Interviewer: An exposed cysteine sits amid hydrophobic side chains on a helical face of our target, a DUF1484 family protein from Cupriavidus. The binder is an antibody Fv.

The target sequence: MTTIDEMTNECLQQVRAGIDGVLVLLDHESERSEGCFSALCLLGMVKAQLDGLLAERERMLQRLVGVTGQSSSHHSAGNLA

The starting heavy chain (HC) and light chain (LC): VH: QVQLQESGPGLVKPSETLSLTCTVSGFGLDTIYIHWVRQAPGKGLEWLGVIDDDGNPKYNTPFTSRLTISVDTSKNQFSLKLSSVTAADTAVYYCARQFGTALAHWGQGTLVTVSS VL: EIVLTQSPDFQSVTPKEKVTITCRASQSVFFILHWYQQKPDQSPKLLIKHATDLMSGIPSRFSGSGSGTDFTLTINSLEAEDAATYYCQQLYSKPYTFGQGTKLEIK

Backbone model:
């Protein structure tokens, strides 16, 4: 769970960063190319969906860590900063 | 460092032609798209038109018969002419440079008053 | 033509409060929707491009959200310097259009 989830998260962050890089390039070329403008609009909406999925995945992983961590924190008792 | 500066007369008589120049400096290798936007006193922003690097303007519909936008790319100078002006054309006129899909750089604006 | 309708037209706000301004497009502009700030006697200033992308040098208390037809500009803890008029703009389809503006004043 933890190591595999961390590797998966790093991979997903790299995919997001790659898409962001392509969006920057498409935005720059959109002044001269209707094709680049169309691609920008479509990829931007794909990126919005990816961002939403990654946020949901993070929320679900935090709930799982919270359940496991609460079991461990229950033995430790108290609020950790 | 892209800079834009509008220039032209501050006062124009009704029925005459309003003429403005936008001088752009800090020009890079990128294509330059220049927009013209105006704002009547106390009112919102109104898009007038745009000109691309091919010198082909596109105008907002109400202005197609009166508005001429042109470019001299060798001098980085863009011009706006609005014919047959009335008091309704009194406004601050801005030029703005498009970068990507946003208006990232704006001139300071120049007030044009249409009055007898 | 794509009409952008902002709400509210005007708001008087106490410092430190959260402010939300909305912009609704009459048809989809995808995410090619930008927010500008204009202080009295100044040119408009680009705050946020592509609905959500904060421009360099803009304080992090500003944020944007939305896509398609419904967009929101948020100021999480209003400062006195944020008193200004705010405009949304679409550059998706000509003729390009602005919202009517939202004026924020400090109480």
């Amino acid at each position: 769970m933890t190591t595999i989830d961390e590797m998966t998260n790093e991979c997903l962050q790299q995919v997001r960063a790659g898409i962001d890089g392509v969006l920057v390039l498409l935005d720059h070329e959109s002044e001269r190319s209707e094709g680049c403008f169309s691609a920008l609009c479509l990829l931007g909406m794909v990126k919005a969906q990816l961002d939403g999925l990654l946020a949901e995945r993070e929320r679900m992983l935090q709930r799982l860590v919270g359940v496991t961590g609460q079991s461990s924190s229950h033995h430790s008792a108290g609020n950790l900063a | 460092q892209v800079q834009l500066q509008e220039s032209g007369p501050g006062l124009v008589k009704p029925s005459e032609t309003l003429s403005l120049t936008c001088t752009v400096s800090g020009f890079g290798l990128d294509t330059i798209y220049i927009h013209w936007v105006r704002q009547a006193p106390g009112k919102g922003l109104e898009w007038l038109g745009v000109i691309d690097d091919d010198g082909n303007p596109k105008y907002n519909t109400p202005f197609t018969s009166r508005l001429t936008i042109s470019v001299d790319t060798s001098k980085n100078q863009f011009s706006l002419k609005l014919s047959s002006v009335t008091a309704a054309d009194t406004a601050v006129y801005y030029c703005a440079r498009q970068f990507g899909t946003a208006l990232a750089h704006w001139g300071q604006g120049t007030l044009v008053t249409v009055s007898s | 033509e794509i009409v952008l309708t902002q709400s509210p037209d005007f708001q008087s706000v106490t410092p430190k409060e959260k402010v939300t301004i909305t912009c609704r497009a009459s048809q989809s502009v995808f995410f090619i929707l930008h927010w500008y700030q204009q202080k009295p006697d100044q040119s408009p200033k680009l705050l946020i491009k592509h609905a959500t992308d904060l421009m360099s040098g803009i304080p992090s208390r500003f944020s944007g959200s939305g896509s398609g037809t419904d967009f929101t500009l948020t100021i999480n803890s209003l400062e006195a310097e944020d008193a200004a008029t705010y405009y949304c703009q679409q550059l998706y389809s000509k003729p390009y259009t602005f919202g009517q503006g939202t004026k924020l004043e400090i109480k």

How do they meet?

Designer: LC F30, F31, I32 and Y92 cover the patch around target C41, while HC loops and LC K49 and H50 engage target D27 and E31. Numbering runs sequentially along each chain. Every structure and outcome here is computed, and none is measured.

Interviewer: HC Y33 rests against target E31 and hydrogen-bonds to its backbone. Does Y33->L strengthen binding?

Designer: No, predicted binding stays about the same. Leucine keeps the packing without the hydrogen bond, suggesting that bond is dispensable. The parent sequence, our best so far, is unchanged.

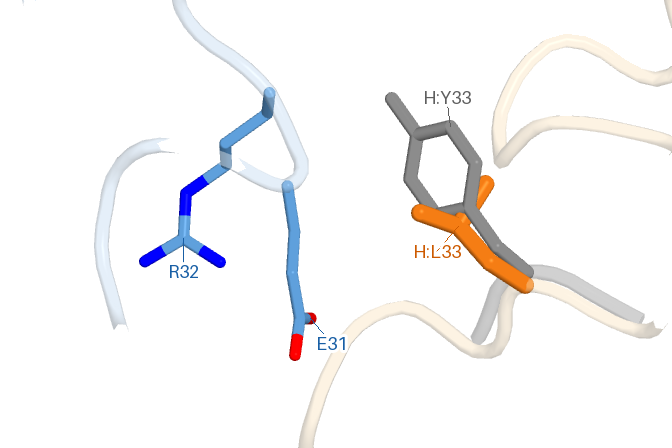
HC Y33->L, with the old side chain gray, the new one orange, and target E31 and R32 blue. Only one of the repeated predictions is pictured each time, with dashes for its possible hydrogen bonds; the text goes by what most predictions agree on, which may be fewer bonds.

Interviewer: HC F99 leans on target H28. Before I put F99->E on the order sheet, does it hurt binding?

Designer: No, it's predicted to help, and it joins the parent sequence. Glutamate only grazes target D27 and E31. Both are acidic, so the benefit may come from removing the aromatic ring rather than adding charge.

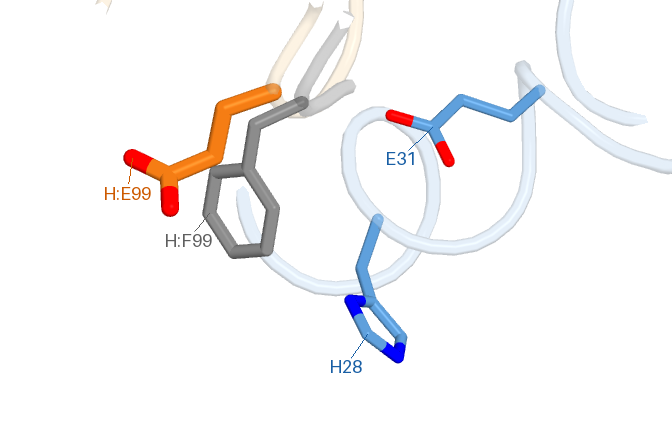
HC F99->E with target H28 and E31.

Interviewer: LC L91 just brushes target F37. Tell me whether L91->F affects binding.

Designer: It seems to: modelled binding improves, and we keep it. Contact with target F37 remains marginal and doesn't explain the gain. Perhaps the larger ring supports the surrounding loops.

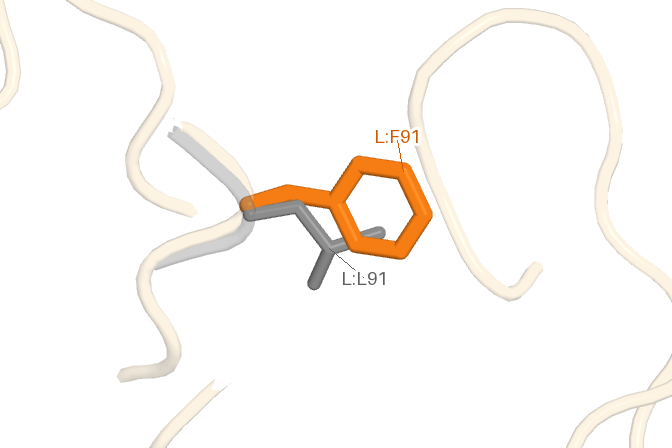
LC L91->F, with no target residue close enough to draw.

Interviewer: HC L29 has no lasting contact with the target. Is binding impaired by L29->F?

Designer: No, it's predicted to be preserved. Phenylalanine doesn't engage the target either, which probably explains the indifference. The parent sequence keeps leucine.

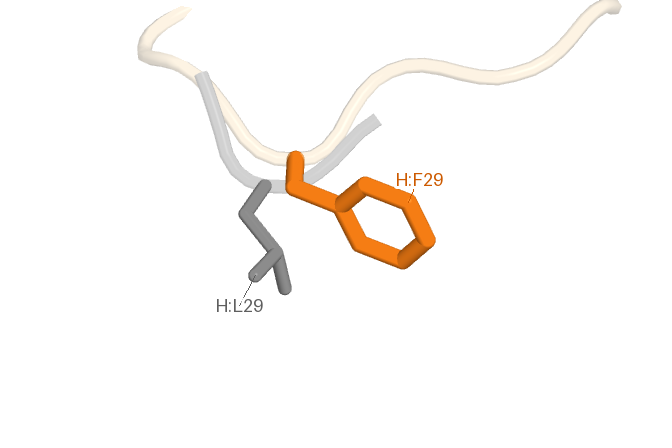
HC L29->F, with no target residue in drawing range.

Interviewer: The backbone of HC G100 hydrogen-bonds to target E31, and LC F31 covers target L40, C41 and G44. Your verdict on HC G100->N with LC F31->S: a help, a hindrance, or neither?

Designer: A large hindrance in the prediction, so neither is kept. No reliable bound arrangement emerges. Asparagine may crowd a tight turn, and serine may leave the hydrophobic patch uncovered, but this step can't separate them.

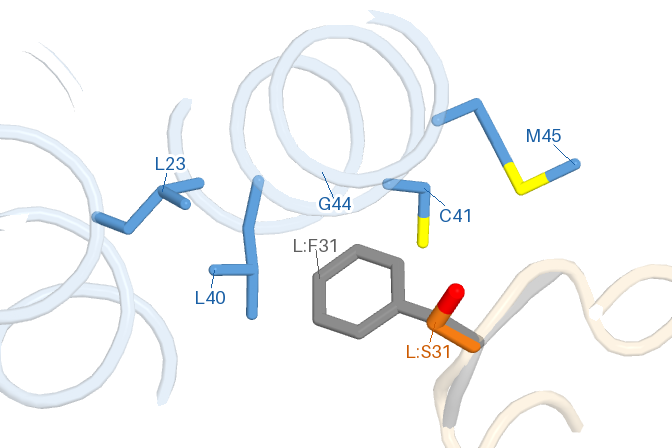
LC F31->S, overlaid on the earlier design's pose, with target L40, C41, G44 and M45.

Interviewer: HC D30 skims target H28, and LC K49 forms a salt bridge with target D27. Does HC D30->G with LC K49->V strengthen binding?

Designer: No, computed binding gets weaker, and the parent sequence stands. Glycine just reaches target R32, while valine has no stable contact. Losing the salt bridge is a plausible cause, though glycine could also loosen its loop.

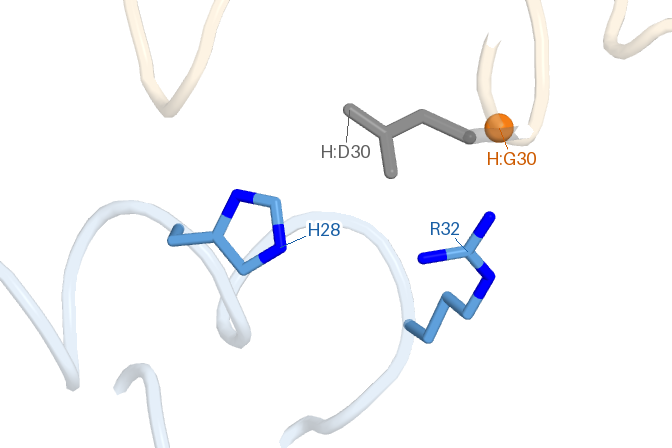
HC D30->G with target H28 and R32.

Interviewer: LC I32 nestles against target F37, L40 and C41. Before I order I32->W, does it hurt binding?

Designer: Yes, predicted binding suffers badly, so isoleucine stays. The variant can't be placed on the target with confidence. Tryptophan is hydrophobic too, but probably too bulky for a space that suits a compact, branched side chain.

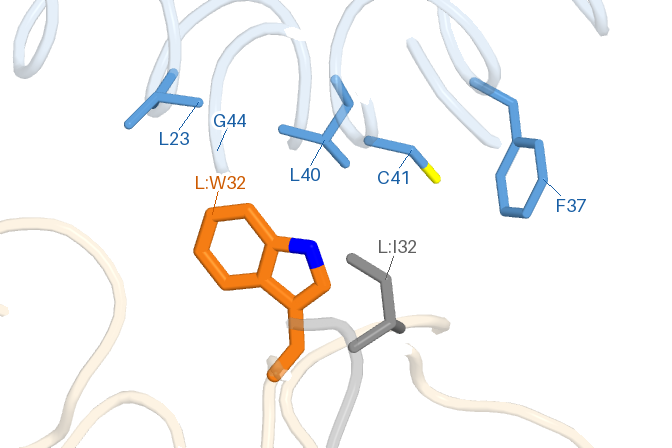
LC I32->W with target F37, L40 and C41.

Interviewer: Back to LC F91, with its faint touch on target F37. Tell me whether F91->S affects binding.

Designer: It seems to: modelled binding weakens, and phenylalanine remains. Serine still grazes target F37, but contacts shift elsewhere. Target E31 gains a hydrogen bond from HC Q98 and a salt bridge from LC K94, while losing its hydrogen bonds with HC Y33 and G100. HC T101 also loses a hydrogen bond to target D27. I infer that the ring helps hold the HC loops in position.

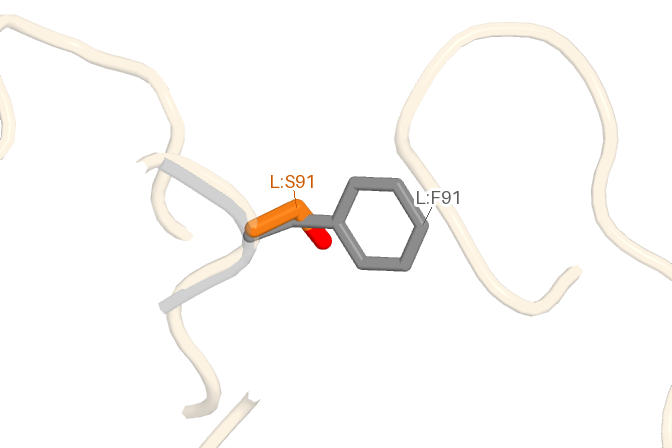
LC F91->S, with no target residue near enough to show.

Interviewer: HC Q98 scarcely reaches target E31. Is binding impaired by Q98->R?

Designer: Yes, it's predicted to be impaired, so glutamine stays. Arginine lies against target E31 and forms a salt bridge, but the HC G100 backbone bond to that glutamate disappears, as does LC S67's contact with target M45. The new charge pair may come at the cost of the existing fit.

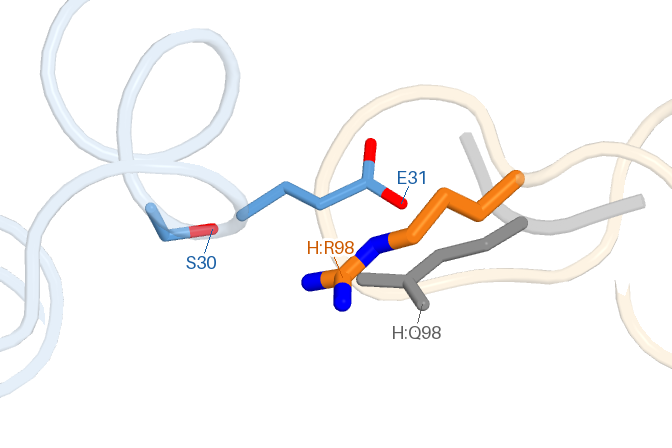
HC Q98->R with target S30 and E31.

Interviewer: In the parent sequence, HC T31 touches and hydrogen-bonds to target R32. HC T101 bonds to target D27 through both backbone and side chain, and rests on target F37. What's your verdict on T31->S with T101->Y: help, hindrance, or neither?

Designer: A major hindrance to computed binding, and both are dropped. Serine merely brushes target E31. Tyrosine bonds to the backbone of target S30 and lies across S30, E31 and F37. Meanwhile, LC I32 loses its packing against target L40, and LC H50 its packing against target D27. The ring may wedge the surfaces apart, although the lost R32 contacts could matter too.

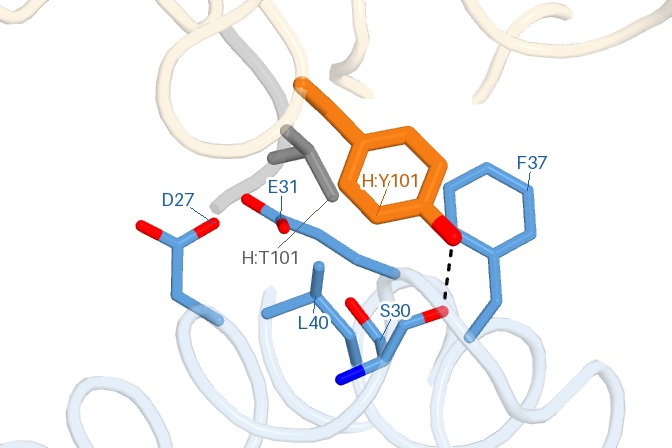
HC T101->Y with target D27, S30, E31 and F37.

Interviewer: HC E99 sits at the fringe of target D27 and E31. Does E99->R strengthen binding?

Designer: No, expected binding stays about the same, and glutamate is retained. Arginine touches the same acids just as lightly. Since opposite charges fare alike, this position seems to prefer a flexible polar residue over phenylalanine, whatever its sign.

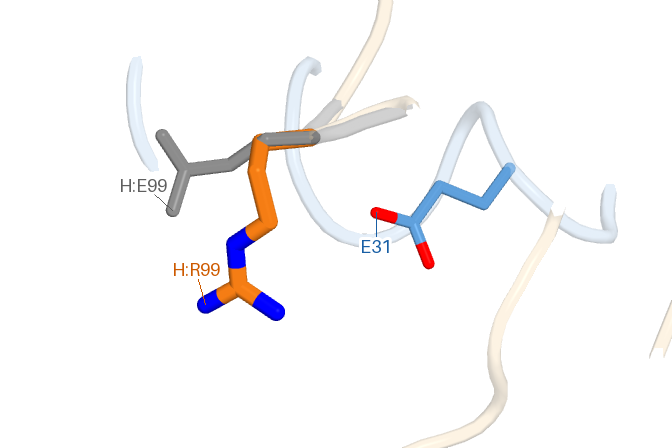
HC E99->R with target E31.

Interviewer: Take HC T101 alone, with its bonds to target D27 and contact with target F37. Before T101->F goes on the order sheet, does it hurt binding?

Designer: Yes, predicted binding suffers severely, so threonine stays. There is no dependable model of this complex. Both variants with a ring here fare very poorly, suggesting a tight space where threonine's hydroxyl serves the acid and its methyl suits the hydrophobic neighbor.

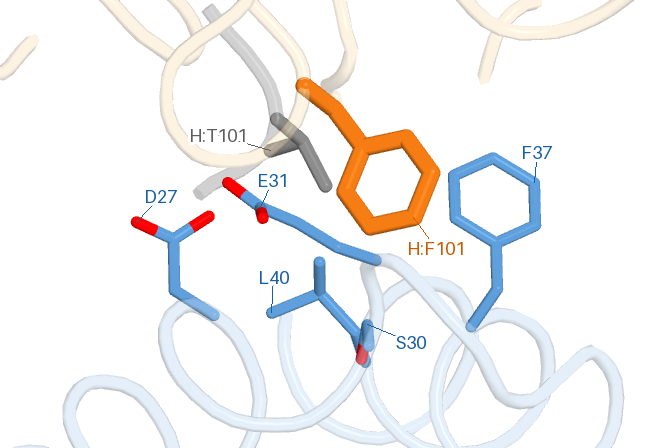
HC T101->F with target D27, S30, E31 and F37.

Interviewer: HC Y33 still touches target E31 and bonds to its backbone, while HC K58 has no consistent target contact. Tell me whether Y33->L with K58->D affects binding.

Designer: It seems to: computed binding improves, and both enter the parent sequence. Leucine rests on target E31, and aspartate makes no lasting contact. Leucine alone is neutral in the starting sequence, which points to K58->D or the combination. The contacts don't explain the gain, though a more negative loop might suit target R32 at a distance.

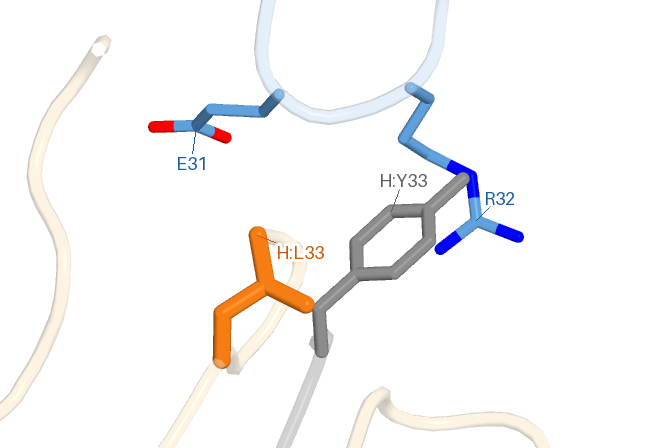
HC Y33->L with target E31 and R32.

Interviewer: HC D53 forms a salt bridge with target R32. Is binding impaired by D53->W?

Designer: No, it's preserved in the prediction, and the parent sequence is unchanged. Tryptophan finds no regular partner on the target. This bridge appears expendable, perhaps because neighboring HC D54 can also pair with that arginine.

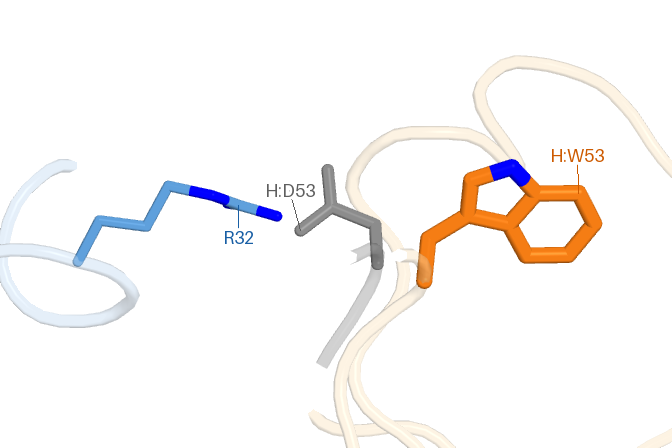
HC D53->W with target R32.

Interviewer: LC K49 pairs with target D27, and LC F91 grazes target F37. Is K49->R with F91->Y a help, a hindrance, or neither?

Designer: A hindrance to modelled binding, so neither carries forward. Arginine keeps the salt bridge and tyrosine the faint contact, leaving no obvious cause. Either the bulkier charged group or the added hydroxyl might fit poorly.

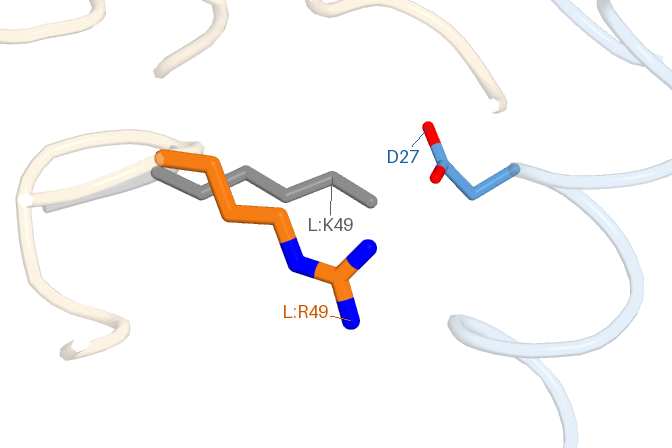
LC K49->R with target D27.

Interviewer: Which design comes out best overall?

Designer: The one carrying HC Y33->L, K58->D and F99->E, plus LC L91->F. It is predicted to bind far better than the start, with moderate confidence in its modelled interface.

Its sequence: VH: QVQLQESGPGLVKPSETLSLTCTVSGFGLDTILIHWVRQAPGKGLEWLGVIDDDGNPDYNTPFTSRLTISVDTSKNQFSLKLSSVTAADTAVYYCARQEGTALAHWGQGTLVTVSS VL: EIVLTQSPDFQSVTPKEKVTITCRASQSVFFILHWYQQKPDQSPKLLIKHATDLMSGIPSRFSGSGSGTDFTLTINSLEAEDAATYYCQQFYSKPYTFGQGTKLEIK

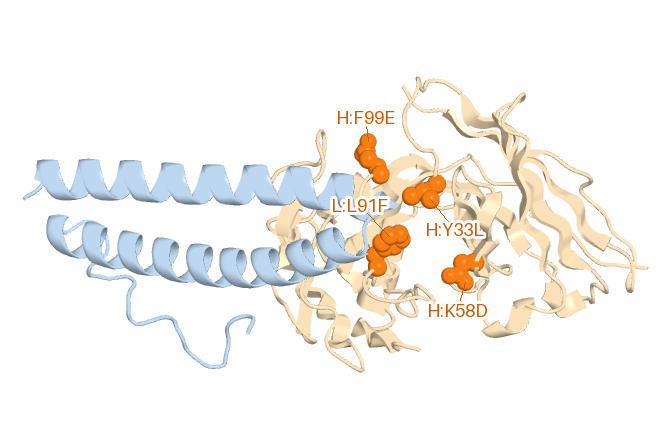
The final complex, with the target pale blue, the binder pale orange, and side chains that differ from the start as orange spheres.

Interviewer: So what does this target want from a binder?

Designer: The predictions favor hydrophobic cover over target F37, L40, C41, G44 and M45, supplied by aromatics at LC 30, 31 and 92 and a compact isoleucine at LC 32. They favor polar partners for the acids: HC T101, LC K49 and LC H50 around target D27, and the HC G100 backbone at target E31, where leucine at HC 33 provides enough packing. Target R32 meets HC D53 and D54, though the former seems optional.

Around that core, they favor phenylalanine at LC 91, either glutamate or arginine at HC 99, and aspartate at HC 58 alongside HC L33. They disfavor large rings at HC 101 or LC 32, serine at LC 91, and the paired substitutions that replace HC G100 and LC F31 or remove LC K49. They also disfavor arginine at HC 98, where an added salt bridge comes with the loss of existing contacts.